# Side-chain requirements of a nanobody against an Enterobacteriaceae prophage protein

The nanobody (VHH) considered here covers a helical surface on its target, a prophage protein from Enterobacteriaceae. One stretch of this surface interleaves acidic side chains with isoleucine, cysteine and leucine, while a second presents aromatic, aliphatic and charged groups. All structures and outcomes are computed, so each change in binding is a prediction rather than a measurement.

Target sequence: MHNKTTPNAAAAALTTLMHALIDIECTAELAQGEEQKDRTQFALECIRYIATRSLNDAKNILVADCENGGGYA

Starting nanobody: EVQLVESGGGLVQPGGSLRLSCAASGFTFSLSVFSWVRQAPGKGLEWIGVIFLRGNAQYNPSLKSLVTISRDNSKNTLYLQMNSLRAEDTATYYCARVRRGRGRRENGPYDIWGQGTTVTVSS

Residues are numbered sequentially along each chain, without an antibody numbering scheme. Each design makes a substitution in the binder and is compared with the parent sequence, the best design up to that point.

## 1. Proline 109 to tyrosine

Changing proline 109 to tyrosine in CDR3 is predicted to diminish binding. The proline rests against the target's Glu29 and Leu30. Tyrosine keeps the Leu30 contact, reaches target Gln32 and hydrogen-bonds to the backbone of Gln32 and Gly33, but it leaves Glu29. The new bonds apparently do not repay the loss of the compact ring's fit.

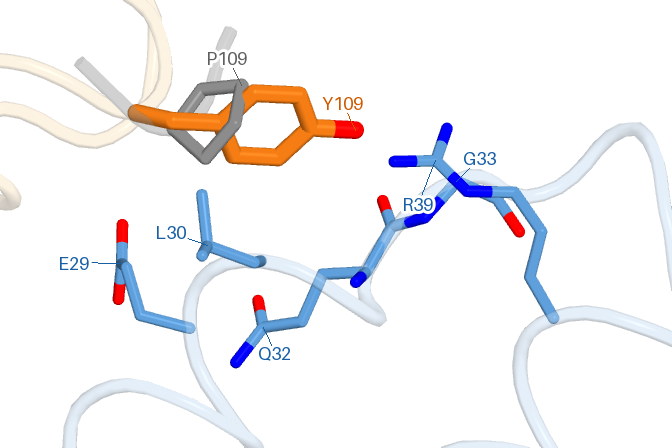
Proline 109 (gray) to tyrosine (orange), with target Glu29, Leu30, Gln32 and Gly33 in blue. The close-ups each come from a single predicted structure, whose polar contacts are dashed; the text counts only contacts that most of the models share.

## 2. Proline 109 to arginine

Substituting the same residue differently, proline 109 to arginine, leaves predicted binding about the same. Arginine retains the packing against target Glu29 and Leu30, forms a salt bridge and a backbone hydrogen bond with Glu29, and both touches and hydrogen-bonds to Gln32. The cost of ordering and desolvating a flexible side chain may cancel these gains. Proline stays.

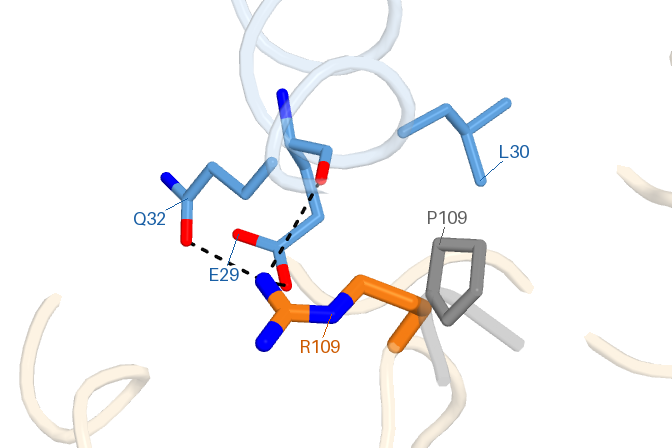
Proline 109 to arginine, beside target Glu29, Leu30 and Gln32.

## 3. Serine 35 to isoleucine

In CDR1, serine 35 to isoleucine has no appreciable effect on predicted binding. Either side chain only grazes target Leu30. Elsewhere, binder Trp47 gains contact with target Phe42, and binder Phe52 with target Cys46 and Ile50, but these additions bring no evident advantage and serine is kept.

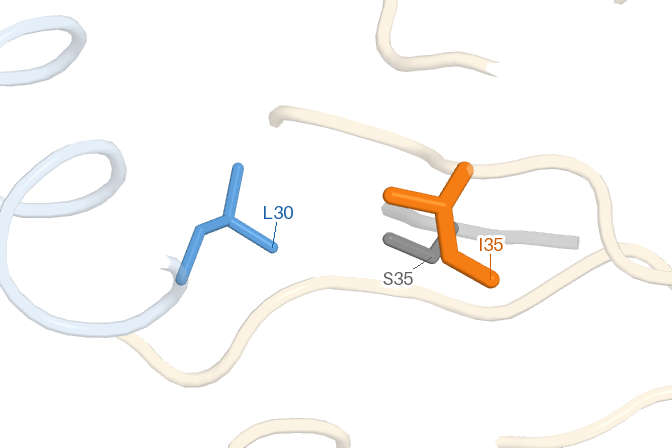
Serine 35 to isoleucine, shown with target Leu30.

## 4. Glutamine 58 to glutamate

The CDR2 substitution of glutamine 58 to glutamate is predicted to boost binding. Glutamine lies against target Phe42, whereas glutamate meets both Phe42 and Cys46. The new charge forms no salt bridge, so the broader packing is a more plausible explanation than charge pairing. This design becomes the parent sequence.

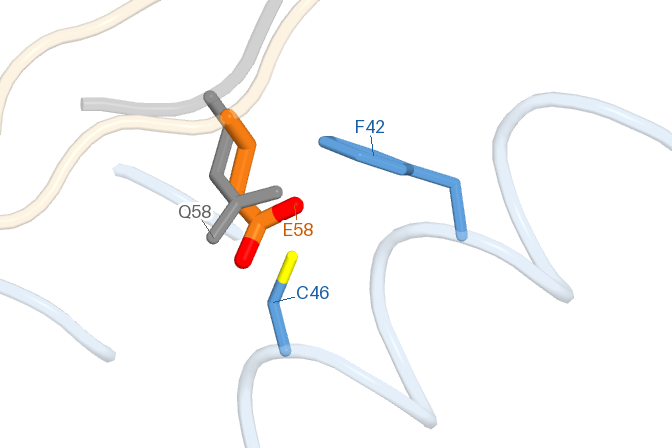
Glutamine 58 to glutamate, with target Phe42 and Cys46.

## 5. Arginine 100 to tryptophan

Binding is predicted to diminish on changing arginine 100 to tryptophan in CDR3. Both residues lie along the target's Ile22, Glu25 and Cys26, but only arginine forms a salt bridge with Glu25. Since the neutral indole covers the same residues, the positive charge appears to matter on this acidic stretch. Arginine is retained.

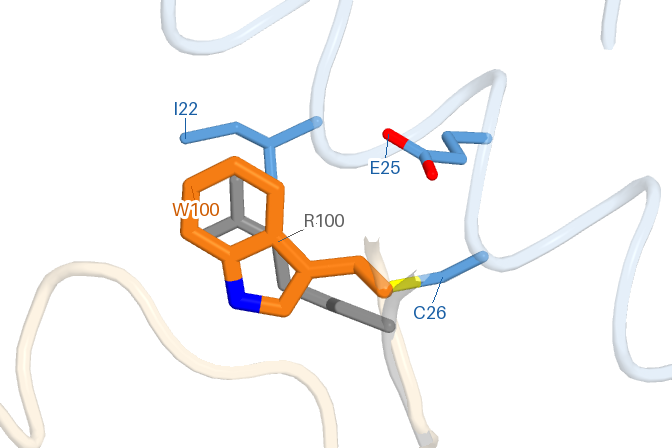
Arginine 100 to tryptophan, alongside target Ile22, Glu25 and Cys26.

## 6. Arginine 54 to serine

Shortening arginine 54 to serine in CDR2 is predicted to leave binding essentially unchanged. The salt bridge to target Asp57 disappears, and serine makes only glancing contact with target Asp23. That bridge seems to contribute little overall, perhaps because the target's Arg53, close by in the starting complex, repels the binder's arginine. The substitution is not carried forward.

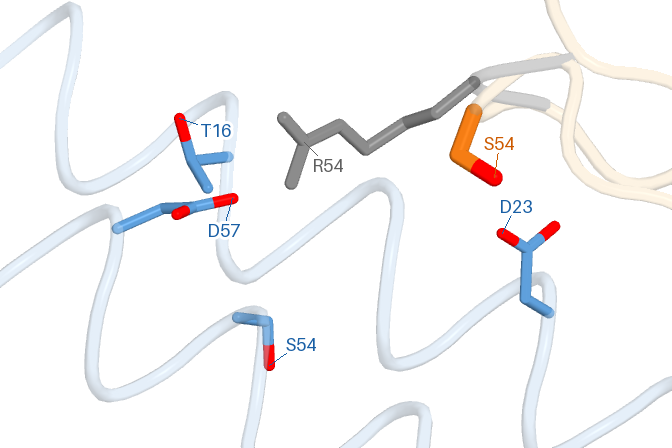
Arginine 54 to serine, with target Thr16, Asp23, Ser54 and Asp57.

## 7. Valine 33 to isoleucine

Enlarging valine 33 to isoleucine in CDR1 is predicted to diminish binding. Valine sits against target Cys26, and isoleucine extends to Ile22 and Asp23 as well. Touching more of the target need not mean fitting it better: the extra carbon may crowd the site or restrict solvation of the aspartate. Valine remains.

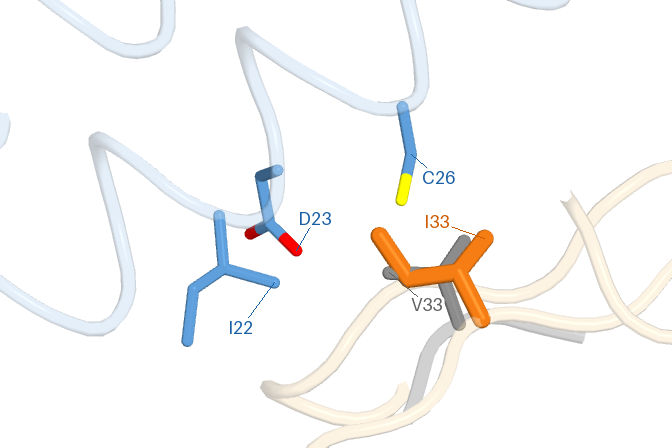
Valine 33 to isoleucine, near target Ile22, Asp23 and Cys26.

## 8. Phenylalanine 52 to tyrosine

Converting phenylalanine 52 to tyrosine adds a hydroxyl group in CDR2 and is predicted to diminish binding. The ring stays against target Asp23 and gains a hydrogen bond to Thr27, but loses its nonpolar contact with Ile50. Although binder Leu31 now meets target Ile22, binder Arg54 loses its salt bridge to target Asp57, and binder Glu58 parts from target Cys46. Accommodating the hydroxyl probably shifts the loop at its neighbours' expense. The parent sequence stands.

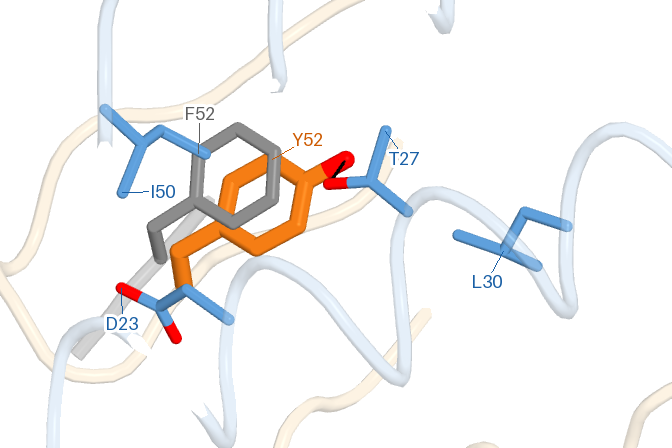
Phenylalanine 52 to tyrosine, among target Asp23, Thr27, Leu30 and Ile50.

## 9. Asparagine 56 to tryptophan

Also in CDR2, asparagine 56 to tryptophan is predicted to boost binding. Asparagine has no persistent contact with the target, whereas the indole reaches the target's Tyr49 and Ile50. A broad ring suits these aromatic and aliphatic partners, and burying their surface probably accounts for the gain. Trp56 joins Glu58 in the parent sequence.

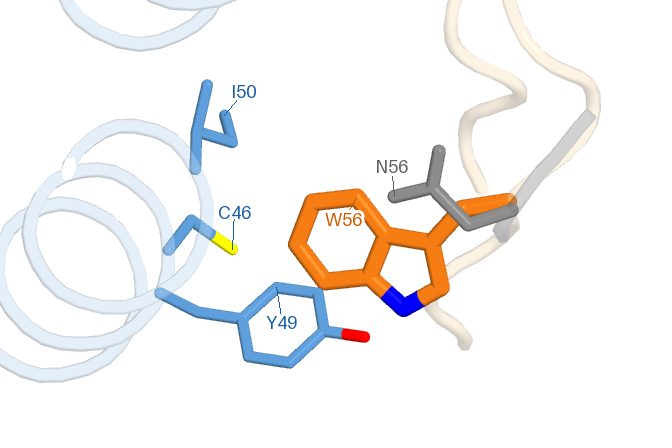
Asparagine 56 to tryptophan, with target Cys46, Tyr49 and Ile50.

## 10. Glutamate 58 to tyrosine

Changing glutamate 58 to tyrosine is predicted to boost binding. Tyrosine preserves this CDR2 position's contacts with target Phe42 and Cys46, and adds both packing and a hydrogen bond with Glu45. The ring plausibly suits the nonpolar pair, while a hydroxyl is a better neighbour for the target's glutamate than another negative charge. The parent sequence now carries Trp56 and Tyr58.

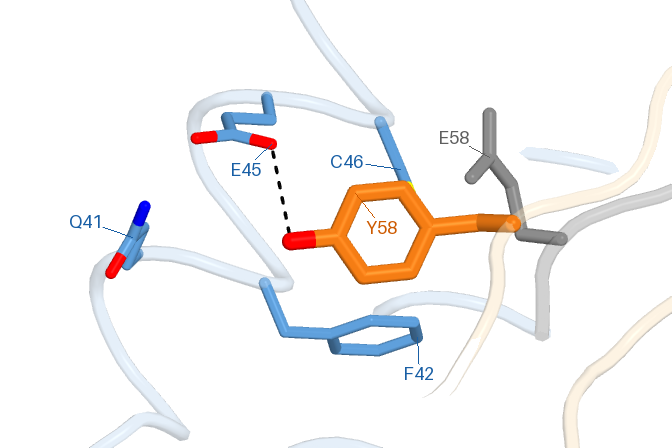
Glutamate 58 to tyrosine, beside target Gln41, Phe42, Glu45 and Cys46.

## 11. Tryptophan 56 to leucine

The substitution of tryptophan 56 to leucine is predicted to diminish binding. In the parent sequence, the indole spans target Cys46, Tyr49 and Ile50, of which leucine reaches only Tyr49. Hydrophobic character alone seems insufficient without the breadth to cover this patch, and tryptophan is kept.

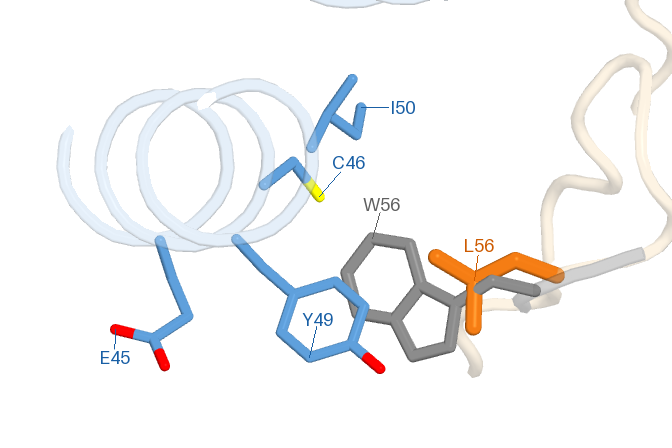
Tryptophan 56 to leucine, with target Glu45, Cys46, Tyr49 and Ile50.

## 12. Valine 98 to arginine

In CDR3, valine 98 to arginine is predicted to diminish binding sharply. Valine nestles among the target's Cys26, Glu29 and Leu30. With arginine, the complex cannot be modelled reliably, so no new contacts can be assigned. A long, charged side chain may simply not fit this compact site, even with a glutamate nearby. Valine stays.

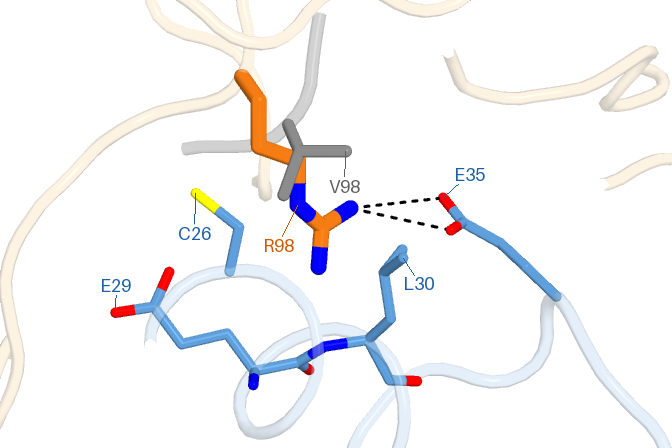
Valine 98 to arginine, shown with target Cys26, Glu29, Leu30 and Glu35.

## 13. Arginine 104 to proline

Predicted binding holds roughly steady on changing arginine 104 to proline in CDR3. Neither residue engages the target consistently, which may explain why losing a charge and constraining the backbone are tolerated. Binder Arg100 gains packing against target Glu25 without evident benefit, and the parent sequence is unchanged.

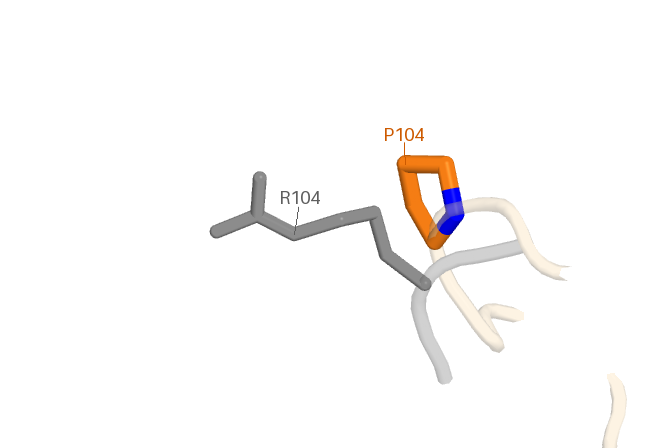
Arginine 104 to proline, with no target residue near enough to be drawn.

## 14. Tryptophan 56 to tyrosine

Changing tryptophan 56 to tyrosine is predicted neither to boost nor to diminish binding appreciably. Tyrosine covers the same target residues, Cys46, Tyr49 and Ile50. Together with the leucine design, this suggests that the site favors an aromatic face wide enough to span the patch, which either residue can supply. Tryptophan remains in the parent sequence.

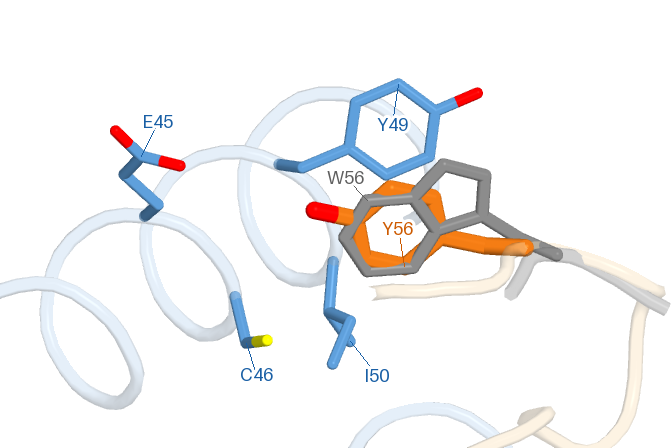
Tryptophan 56 to tyrosine, alongside target Glu45, Cys46, Tyr49 and Ile50.

## 15. Valine 33 to phenylalanine

The CDR1 substitution of valine 33 to phenylalanine is predicted to diminish binding greatly. Valine touches target Cys26, but the phenylalanine variant yields no trustworthy binding arrangement to compare with it. The penalty grows from isoleucine to phenylalanine, consistent with tightly limited space at this position. Valine is retained.

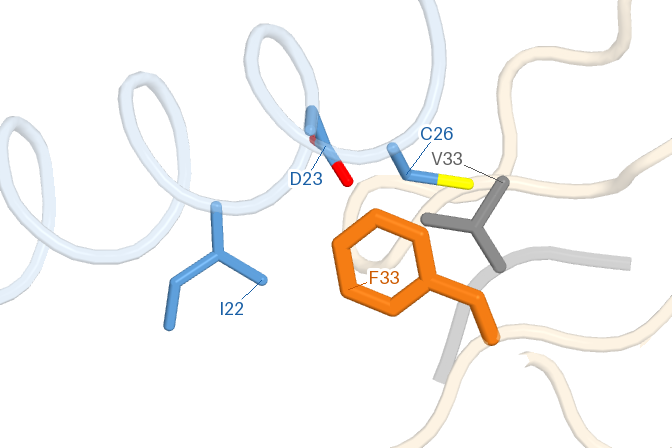
Valine 33 to phenylalanine, with target Ile22, Asp23 and Cys26.

## 16. Glycine 108 to threonine

Glycine 108 to threonine, in CDR3, makes little difference to predicted binding. Glycine only brushes target Glu29, and threonine has no lasting target contact, so the position appears peripheral. Binder Arg100 again picks up packing against target Glu25, but the substitution is not adopted.

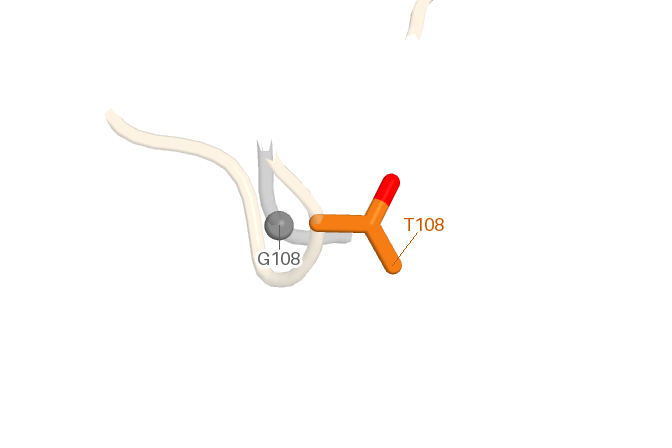
Glycine 108 to threonine, with no target residue close enough to appear.

## The resulting interface

The best design overall is design 10, which differs from the start by asparagine 56 to tryptophan and glutamine 58 to tyrosine, the latter reached by way of glutamate. It is predicted to bind far better than the starting nanobody, and its interface is modelled with confidence.

Final nanobody: EVQLVESGGGLVQPGGSLRLSCAASGFTFSLSVFSWVRQAPGKGLEWIGVIFLRGWAYYNPSLKSLVTISRDNSKNTLYLQMNSLRAEDTATYYCARVRRGRGRRENGPYDIWGQGTTVTVSS

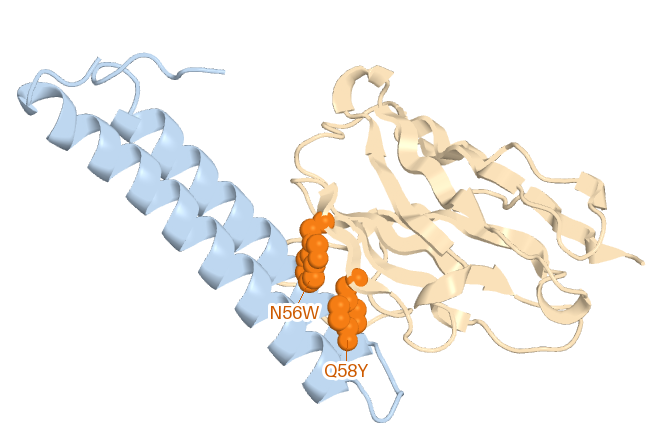
The whole final complex, with the target in pale blue, the binder in pale orange and the substituted Trp56 and Tyr58 as orange spheres.

In CDR2, the predictions favor aromatic side chains facing the target's helical stretch from Phe42 to Ile50. Binder position 56 does best with tryptophan or tyrosine across target Cys46, Tyr49 and Ile50, and position 58 with a tyrosine that covers target Phe42 and Cys46 while hydrogen-bonding to Glu45. At binder position 52, phenylalanine is preferred to tyrosine.

Against the acidic stretch, they favor compact valines at binder positions 33 and 98, around target Cys26, and an arginine at position 100 paired with target Glu25. Binder position 109 accepts proline or arginine, both of which keep contact with target Glu29 and Leu30. The modelled interface also includes binder Leu53 against target His19, Ile22 and Asp23, binder Arg99 paired with target Glu29, and binder Tyr110 against target Leu30, although no substitution tests these.

The predictions argue against added bulk at binder positions 33 and 98, leucine at 56, tyrosine at 52 or 109, and trading the charge at 100 for an aromatic ring. The substitutions tried at 35, 54, 104 and 108 make little difference. Extra contacts alone do not ensure better predicted binding: the favored binder extends its aromatic coverage of the target while preserving the close fit around the target's Cys26.